Interviewer: The starting design is a nanobody against an RnfH family protein from Undibacterium.

The target sequence is: MDKQFMQRIKIELCYALPNASPVLIPLLVESGTKPQQVMAYLSAPQLNDVQSLLQNHSVWAVFGKKKNADYCLLEGDRLELCRPLIADPMSARRLRAKREHKSGKM

The starting nanobody is: QVQLQESGGGLVQAGGSLRLSCAASGSTSNLVLMGWYRQAPGKQRELVAHSADSGSTTYADSVKGRFTISRDNAKNTVYLQMNSLKPEDTAVYYCNAIKVDRDGYLSSYWGQGTQVTVSS

In silico complex, binder last:
Amino acid sequence: MDKQFMQRIKIELCYALPNASPVLIPLLVESGTKPQQVMAYLSAPQLNDVQSLLQNHSVWAVFGKKKNADYCLLEGDRLELCRPLIADPMSARRLRAKREHKSGKM
Amino acid sequence: QVQLQESGGGLVQAGGSLRLSCAASGSTSNLVLMGWYRQAPGKQRELVAHSADSGSTTYADSVKGRFTISRDNAKNTVYLQMNSLKPEDTAVYYCNAIKVDRDGYLSSYWGQGTQVTVSS
Repeated sequence: MDKQFMQRIKIELCYALPNASPVLIPLLVESGTKPQQVMAYLSAPQLNDVQSLLQNHSVWAVFGKKKNADYCLLEGDRLELCRPLIADPMSARRLRAKREHKSGKM
Repeated sequence: QVQLQESGGGLVQAGGSLRLSCAASGSTSNLVLMGWYRQAPGKQRELVAHSADSGSTTYADSVKGRFTISRDNAKNTVYLQMNSLKPEDTAVYYCNAIKVDRDGYLSSYWGQGTQVTVSS
């Protein structure tokens, strides 16, 4: 069997539910995998955790740096599912309102 | 915002087939992943199948060889062809879509679900 049919890379997925300890999951994924596609490698409980975080508009980061959805993971990446930088409910409401006011303000 | 509407569920005898459809409407740009989850009473919702915008597909082990996911990007619609249905496939089937904006924020959207009941 030729070793070139399917290239795999080792990555680590990190996330934390609110008020919970971080979860670290080592994964072996196909080369060219994008952050959102990592969901296909998760168990049902892990997948439900990630889906819960996505409801709060999380972003993908690699080694603490935000990456867009076009980024392809590399060997040794730590993929982090980060919450938005908004620390309190009033800040979140103001940010949402600012987006809506920009569309309507002039 | 993205709205997802499932259809195609129903009652079928074991060994039968159903085809589910999920149409996305609203702000449907950059739906990087669409797929199906299912939830039986008293159980956690579980992944059934995903279809990525790259064309890559993934299936739960319990449905491989029996279910096929496909997308029609022109209609923003994903389909689940379910063959050789078993009583343990009985569940509410939910459509899911993952959208990404250009700033990298991810959002998950869910349909209301469609009931699939497989009688023995």

How does it sit?

Designer: None of these binders has been made or assayed; structures and binding effects alike are predictions. Numbering runs sequentially along each chain, without an antibody scheme.

The binder's CDR3 loop supplies much of the interface. Its Leu106 rests against target Leu54 and Trp60 and pairs backbones with target Ser58, while its Val100, Asp103 and Tyr105 reach target Ala69, Lys66 and Val59, respectively. Target Gln51, on a helix, hydrogen-bonds with binder Tyr37, Asn96 and Ser108 and lies against binder Trp110.

Interviewer: The first round is p.Tyr105Gly, removing a ring that lies against target Val59 and Pro84. What happens?

Designer: It scores about level with the start, which stays the best design so far. Glycine only grazes target His57, Ser58 and Val59, and binder Val100 leaves target Ala69. Binder Asp101 and Asp103 gain hydrogen bonds to target His57, which may compensate.

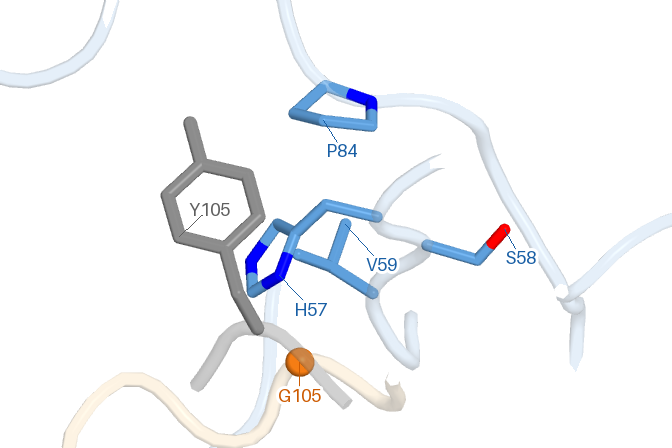
The substitution p.Tyr105Gly, with the old side chain gray, the new residue orange, and target His57, Ser58, Val59 and Pro84 blue. Only one of the repeated predictions is pictured each time, with dashes for its possible hydrogen bonds; some don't hold up in repeat predictions, and the text doesn't count them.

Interviewer: In CDR1, Leu33 only brushes target Gln36 and Met39. What about p.Leu33Lys?

Designer: That is a poorer predicted binder, with no reliable placement on the target. A charged group may be unwelcome beside the target's nonpolar Met39.

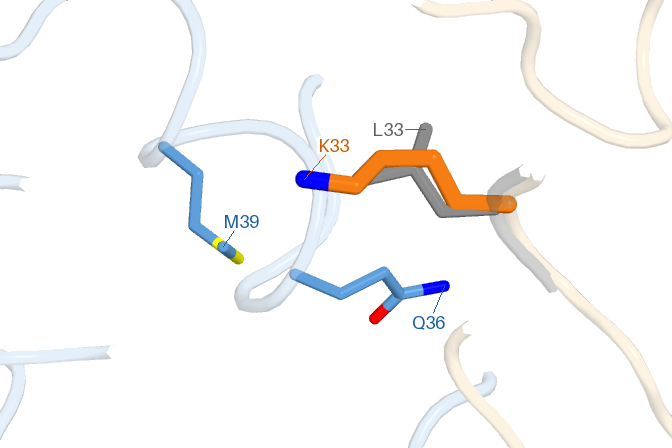
The p.Leu33Lys variant laid onto the earlier pose, near target Gln36 and Met39.

Interviewer: And p.Leu33Arg, at the same spot?

Designer: It scores far below the start. Its pose is also uncertain, but both results suggest that long, positive side chains fit poorly here.

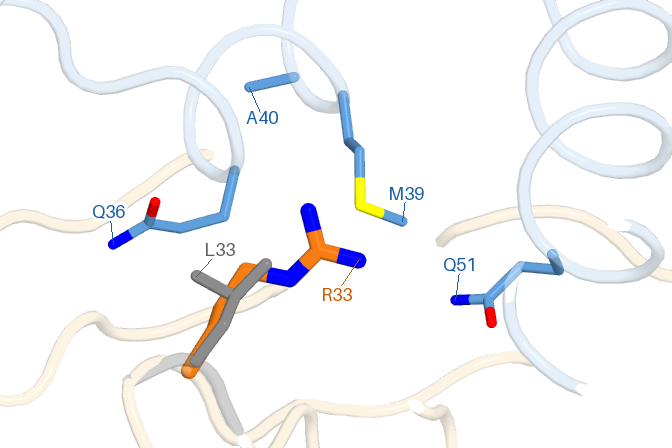
The p.Leu33Arg variant overlaid on the earlier pose, with target Gln36, Met39, Ala40 and Gln51.

Interviewer: Next is p.Leu33Gly/p.Asn96Thr/p.Ile98Gly. Besides Leu33, this replaces Asn96, bonded to target Gln51, and Ile98, which skims target Gln51 and Leu54.

Designer: A large predicted loss, leaving no dependable pose. The glycines may strip away nonpolar surface and loosen the backbone, though no single substitution can be blamed.

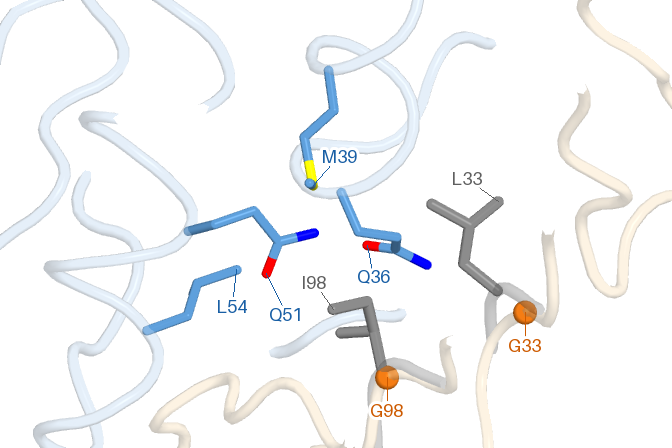
The substitutions p.Leu33Gly/p.Ile98Gly on the earlier pose, beside target Gln36, Met39, Gln51 and Leu54.

Interviewer: Binder Ser108 hydrogen-bonds to target Gln51 and touches target Leu54. How does p.Ser108Asp fare?

Designer: It is a much poorer predicted binder and cannot be placed with confidence. Partly burying a carboxylate beside a leucine is probably costly.

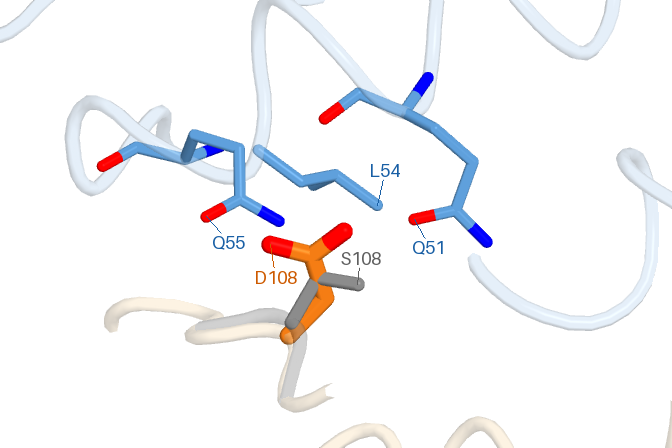
The p.Ser108Asp variant laid onto the earlier pose, with target Gln51, Leu54 and Gln55.

Interviewer: What about p.Thr58Asn/p.Leu106Phe/p.Ser108Thr? Binder Thr58 meets target Ala40, Leu106 meets target Leu54, Ser58 and Trp60, and Ser108 sits as before.

Designer: The prediction is essentially unchanged, so the start is kept. In a shifted pose, Asn58 bonds to the backbone of target Leu42, and Phe106 additionally reaches target Gln36, Met39 and the His57 backbone. Thr108 trades serine's contacts for a backbone hydrogen bond with target Asn56, and binder Trp110 leaves target Gln51. Gains and losses may cancel.

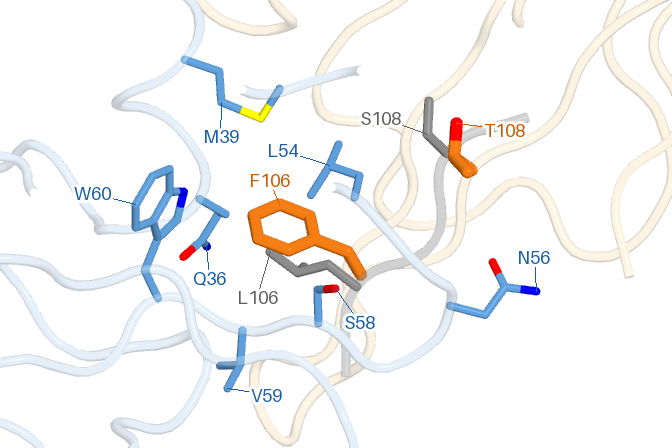
The substitutions p.Leu106Phe/p.Ser108Thr among target Gln36, Met39, Leu54, Asn56, Ser58 and Trp60.

Interviewer: Binder Ser107 makes only glancing contact with target Leu54. What does p.Ser107Pro do?

Designer: It brings a large predicted loss, and no trustworthy pose emerges. Proline restricts the backbone and lacks an amide hydrogen, so it may distort the stretch carrying binder Leu106 and Ser108.

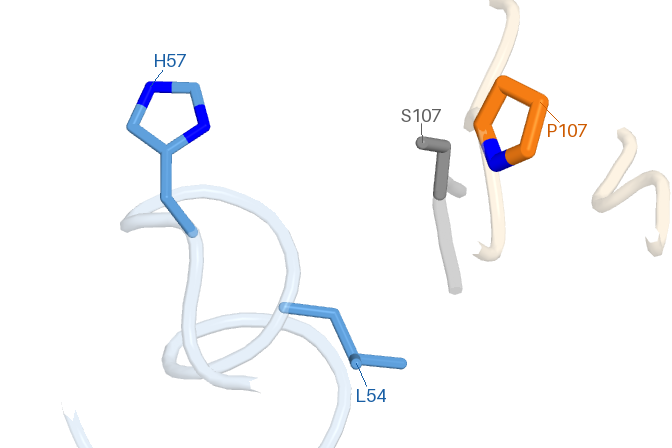
The substitution p.Ser107Pro near target Leu54 and His57.

Interviewer: And p.Ser108Leu, replacing the serine beside target Gln51 and Leu54?

Designer: That scores below the start, with its placement unresolved. Leucine's side chain cannot hydrogen-bond; together with aspartate, it suggests this site prefers something small, polar and neutral.

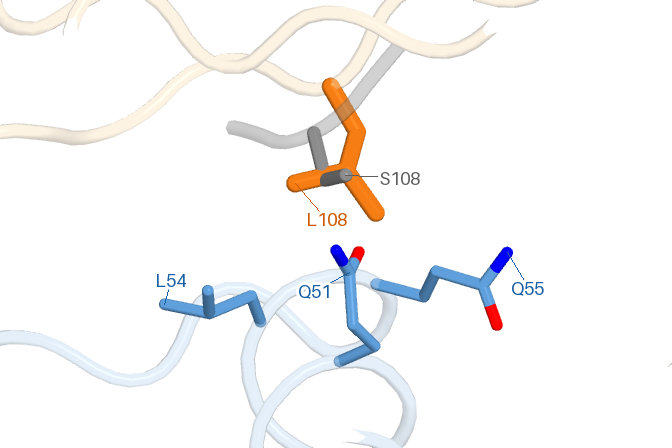
The substitution p.Ser108Leu beside target Gln51, Leu54 and Gln55.

Interviewer: Binder Asn96 also bonds to target Gln51. What follows from p.Asn96Arg?

Designer: A far poorer predicted binder, without a settled pose. Arginine may be too long for the cluster around that glutamine.

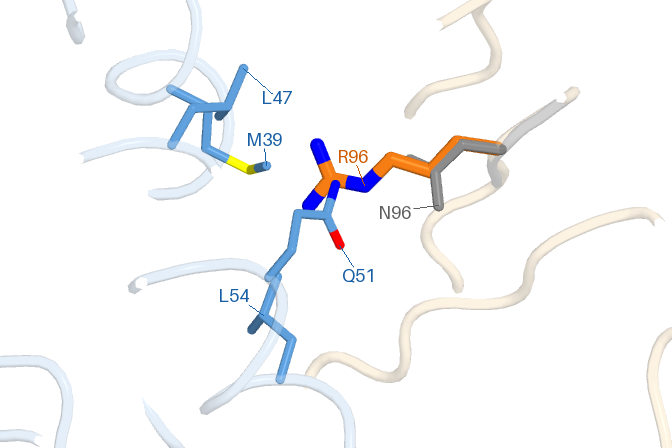
The p.Asn96Arg variant on the earlier pose, with target Met39, Leu47, Gln51 and Leu54.

Interviewer: Then p.Ser56Thr/p.Asn96Gln/p.Leu106Tyr changes that asparagine, a serine grazing target Gln37, and the leucine against target Leu54 and Trp60.

Designer: It scores far below the start, and there are no reliable contacts to interpret. Every variant replacing Asn96 has lost, hinting that its geometry matters, but this round does not isolate it.

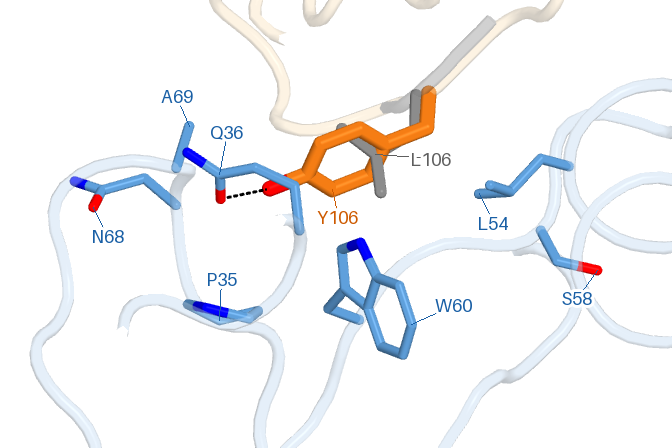
The substitution p.Leu106Tyr among target Gln36, Leu54, Ser58, Trp60 and Ala69.

Interviewer: What about p.Tyr105Thr, again replacing the ring on target Val59 and Pro84?

Designer: This is a predicted gain and becomes the best design so far. Threonine keeps contact with target Val59 as the pose shifts. Binder Arg102 pairs backbones with target Ala69, binder Val100 reaches target Gln36, and binder Leu47 meets target Ala44, although binder Asp103 loses its backbone bond to target Lys66. Small, branched threonine may favor an extended backbone without tyrosine's bulk or glycine's floppiness.

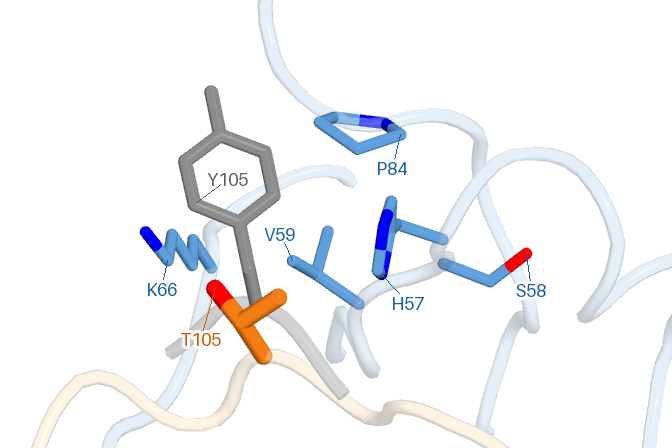
The substitution p.Tyr105Thr with target His57, Ser58, Val59, Lys66 and Pro84.

Interviewer: In that design, Ile98 rests on target Met39 and Leu54. How does p.Ile98Leu compare?

Designer: It scores above that design and is carried forward with Thr105. Leu98 keeps only target Met39, which binder Leu106 now touches too. Moving the side chain's branch outward may let these nonpolar groups nest better.

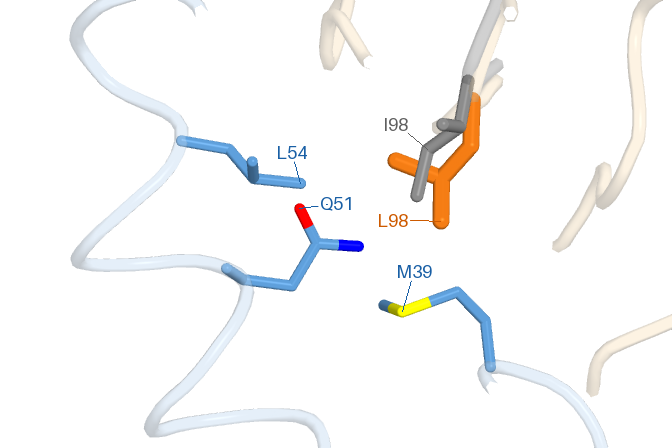
The substitution p.Ile98Leu beside target Met39, Gln51 and Leu54.

Interviewer: Binder Val100 lies against target Gln36. What happens with p.Val100Ala?

Designer: The predicted loss is large. Alanine still touches the same glutamine, so the contacts do not explain it.

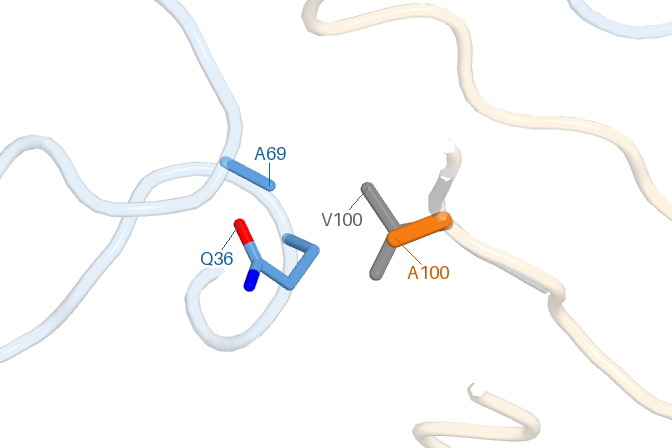
The substitution p.Val100Ala near target Gln36 and Ala69.

Interviewer: And p.Leu106Thr? The leucine touches target Met39, Leu54 and Trp60 and pairs backbones with target Ser58.

Designer: It is a poorer predicted binder. Threonine retains target Leu54 and the backbone pairing but gives up target Met39 and Trp60. New contacts elsewhere, including a backbone bond between binder Ser108 and target Leu54, apparently fail to cover the lost packing in this setting.

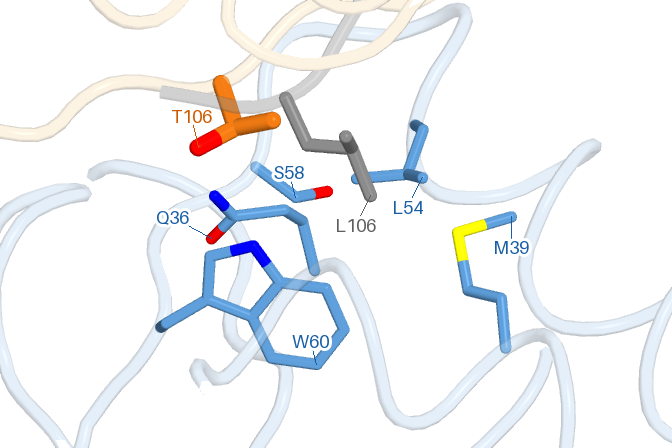
The substitution p.Leu106Thr with target Gln36, Met39, Leu54, Ser58 and Trp60.

Interviewer: Binder Thr105 currently touches target His57 and Val59. What does the reversal, p.Thr105Tyr, give?

Designer: It scores below the best design so far. Tyrosine regains target Pro84, but the pose moves, and binder Leu33 and Leu98 both lose target Met39. Accommodating the ring seems to cost packing elsewhere.

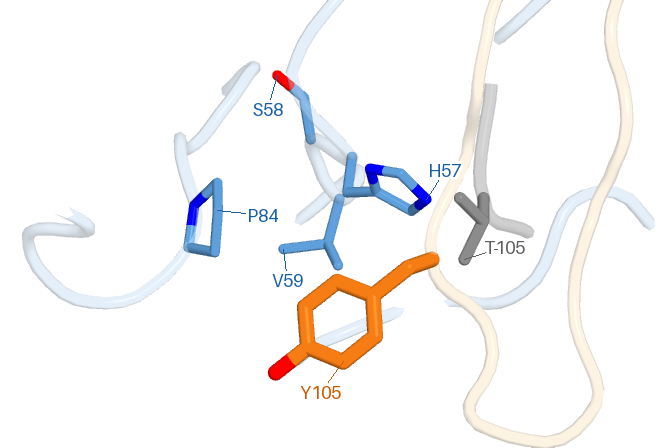
The substitution p.Thr105Tyr beside target His57, Ser58, Val59 and Pro84.

Interviewer: Next is p.Leu31Ile/p.Leu98Val/p.Thr105Tyr. Binder Leu31 has no consistent target contact, Leu98 meets target Met39, and Thr105 sits as before.

Designer: The result is a much poorer predicted binder. Ile31 stays uninvolved, Val98 meets target Leu54 instead, and Tyr105 touches target Val59. Binder Leu106 leaves target Met39, and binder Asp103 exchanges its salt bridge with target Lys66 for a backbone hydrogen bond. Reduced packing around the methionine may again contribute.

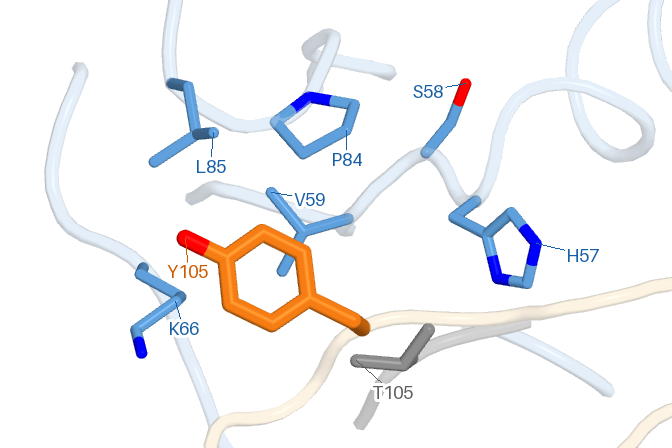
The p.Thr105Tyr part of the combination, with target His57, Val59, Lys66 and Pro84.

Interviewer: What about p.Asp103Phe/p.Thr105Ile/p.Ser107Tyr? Asp103 makes that salt bridge, Thr105 touches target His57 and Val59, and Ser107 brushes target His57.

Designer: It scores far below the best design so far. Phe103 has just a backbone bond to target Lys66, while Ile105 and Tyr107 both lean on target His57. Binder Arg102 loses target Ala69, and binder Leu106 loses target Met39. The added bulk may unsettle the loop, but the individual effects cannot be separated.

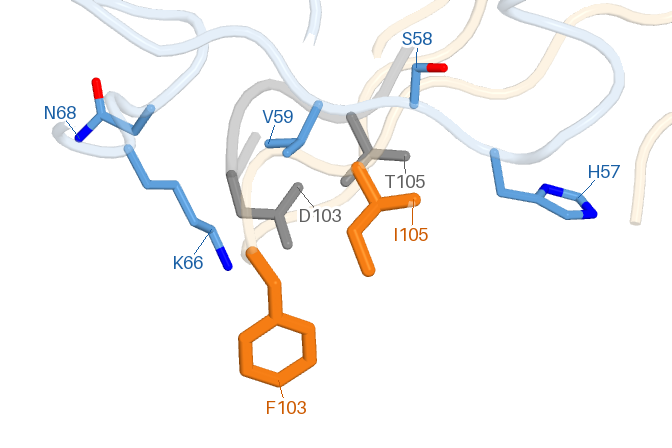
The substitutions p.Asp103Phe/p.Thr105Ile near target His57, Ser58, Val59, Lys66 and Asn68.

Interviewer: And p.Leu98Val/p.Val100Ala/p.Leu106Thr? Leu98 touches target Met39, Val100 touches target Gln36, and Leu106 touches target Met39, Leu54, Ser58 and Trp60.

Designer: A large predicted gain makes this the best design so far. Val98 and Ala100 keep their predecessors' partners. Thr106 retains target Leu54 and Ser58 and now hydrogen-bonds to target Trp60. Binder Asp53 bonds to target Gln37, binder Ser108 pairs backbones with target Leu54, and binder Asp103 swaps its salt bridge to target Lys66 for a backbone bond.

Ala100 and Thr106 each lost alone, and Val98 appeared in a losing combination. Shrinking all three together may let the loop settle in a way that partial trimming cannot, so the credit belongs to the set.

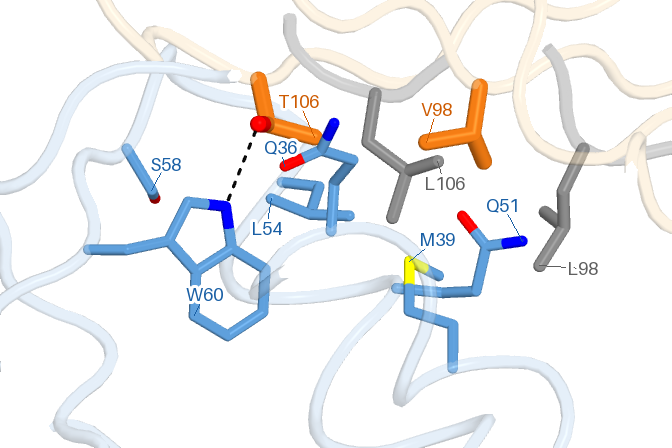
The substitutions p.Leu98Val/p.Leu106Thr among target Gln36, Met39, Gln51, Leu54, Ser58 and Trp60.

Interviewer: With Val98 against target Met39, how does p.Val98Lys fare?

Designer: It is a far poorer predicted binder, with no convincing pose. Lysine probably pushes a charge into a nonpolar patch.

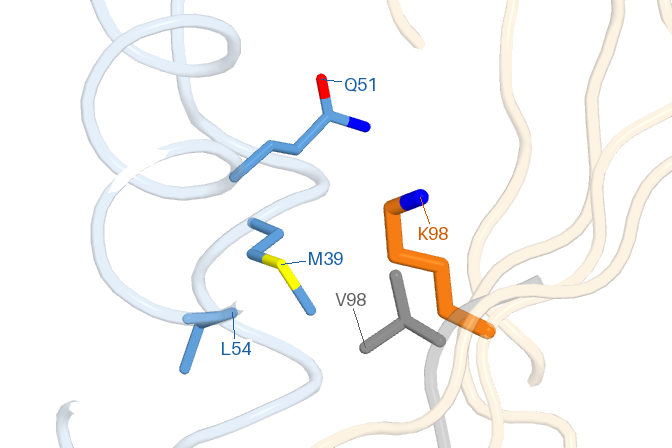
The substitution p.Val98Lys beside target Met39, Gln51 and Leu54.

Interviewer: Which design is best overall?

Designer: The one carrying p.Ile98Val/p.Val100Ala/p.Tyr105Thr/p.Leu106Thr relative to the start. It is a far better predicted binder than the starting nanobody, and its interface is modelled with confidence.

Its sequence is: QVQLQESGGGLVQAGGSLRLSCAASGSTSNLVLMGWYRQAPGKQRELVAHSADSGSTTYADSVKGRFTISRDNAKNTVYLQMNSLKPEDTAVYYCNAVKADRDGTTSSYWGQGTQVTVSS

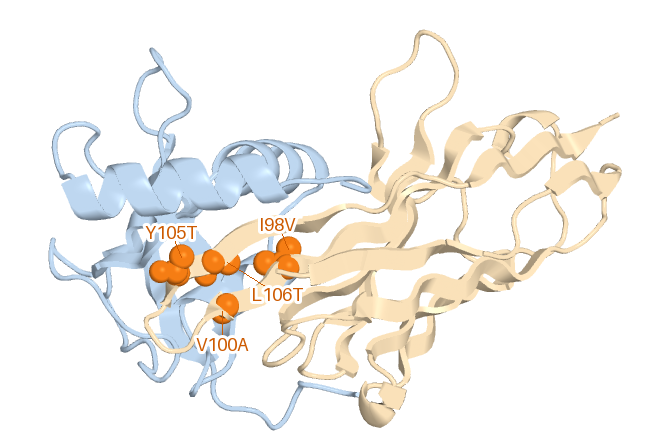
The whole final complex, with the target pale blue, the binder pale orange, and side chains that differ from the start as orange spheres.

Interviewer: So what does this target want from a binder?

Designer: The predictions favor a CDR3 whose backbone pairs with the target: binder positions 102, 106 and 108 with target Ala69, Ser58 and Leu54, respectively. Around target Gln51, they favor keeping the binder's small, neutral Asn96 and Ser108, alongside its Tyr37 and Trp110. Against target Met39, they favor aliphatic side chains at binder positions 33 and 98.

Threonine is preferred at binder position 105, beside target His57. Binder Val98, Ala100 and Thr106 are favored as a compact set, with that threonine bonding to target Trp60. The predictions argue against positive charges at binder positions 33, 96 and 98, aspartate or leucine at 108, proline at 107, and trimming 100 or 106 alone.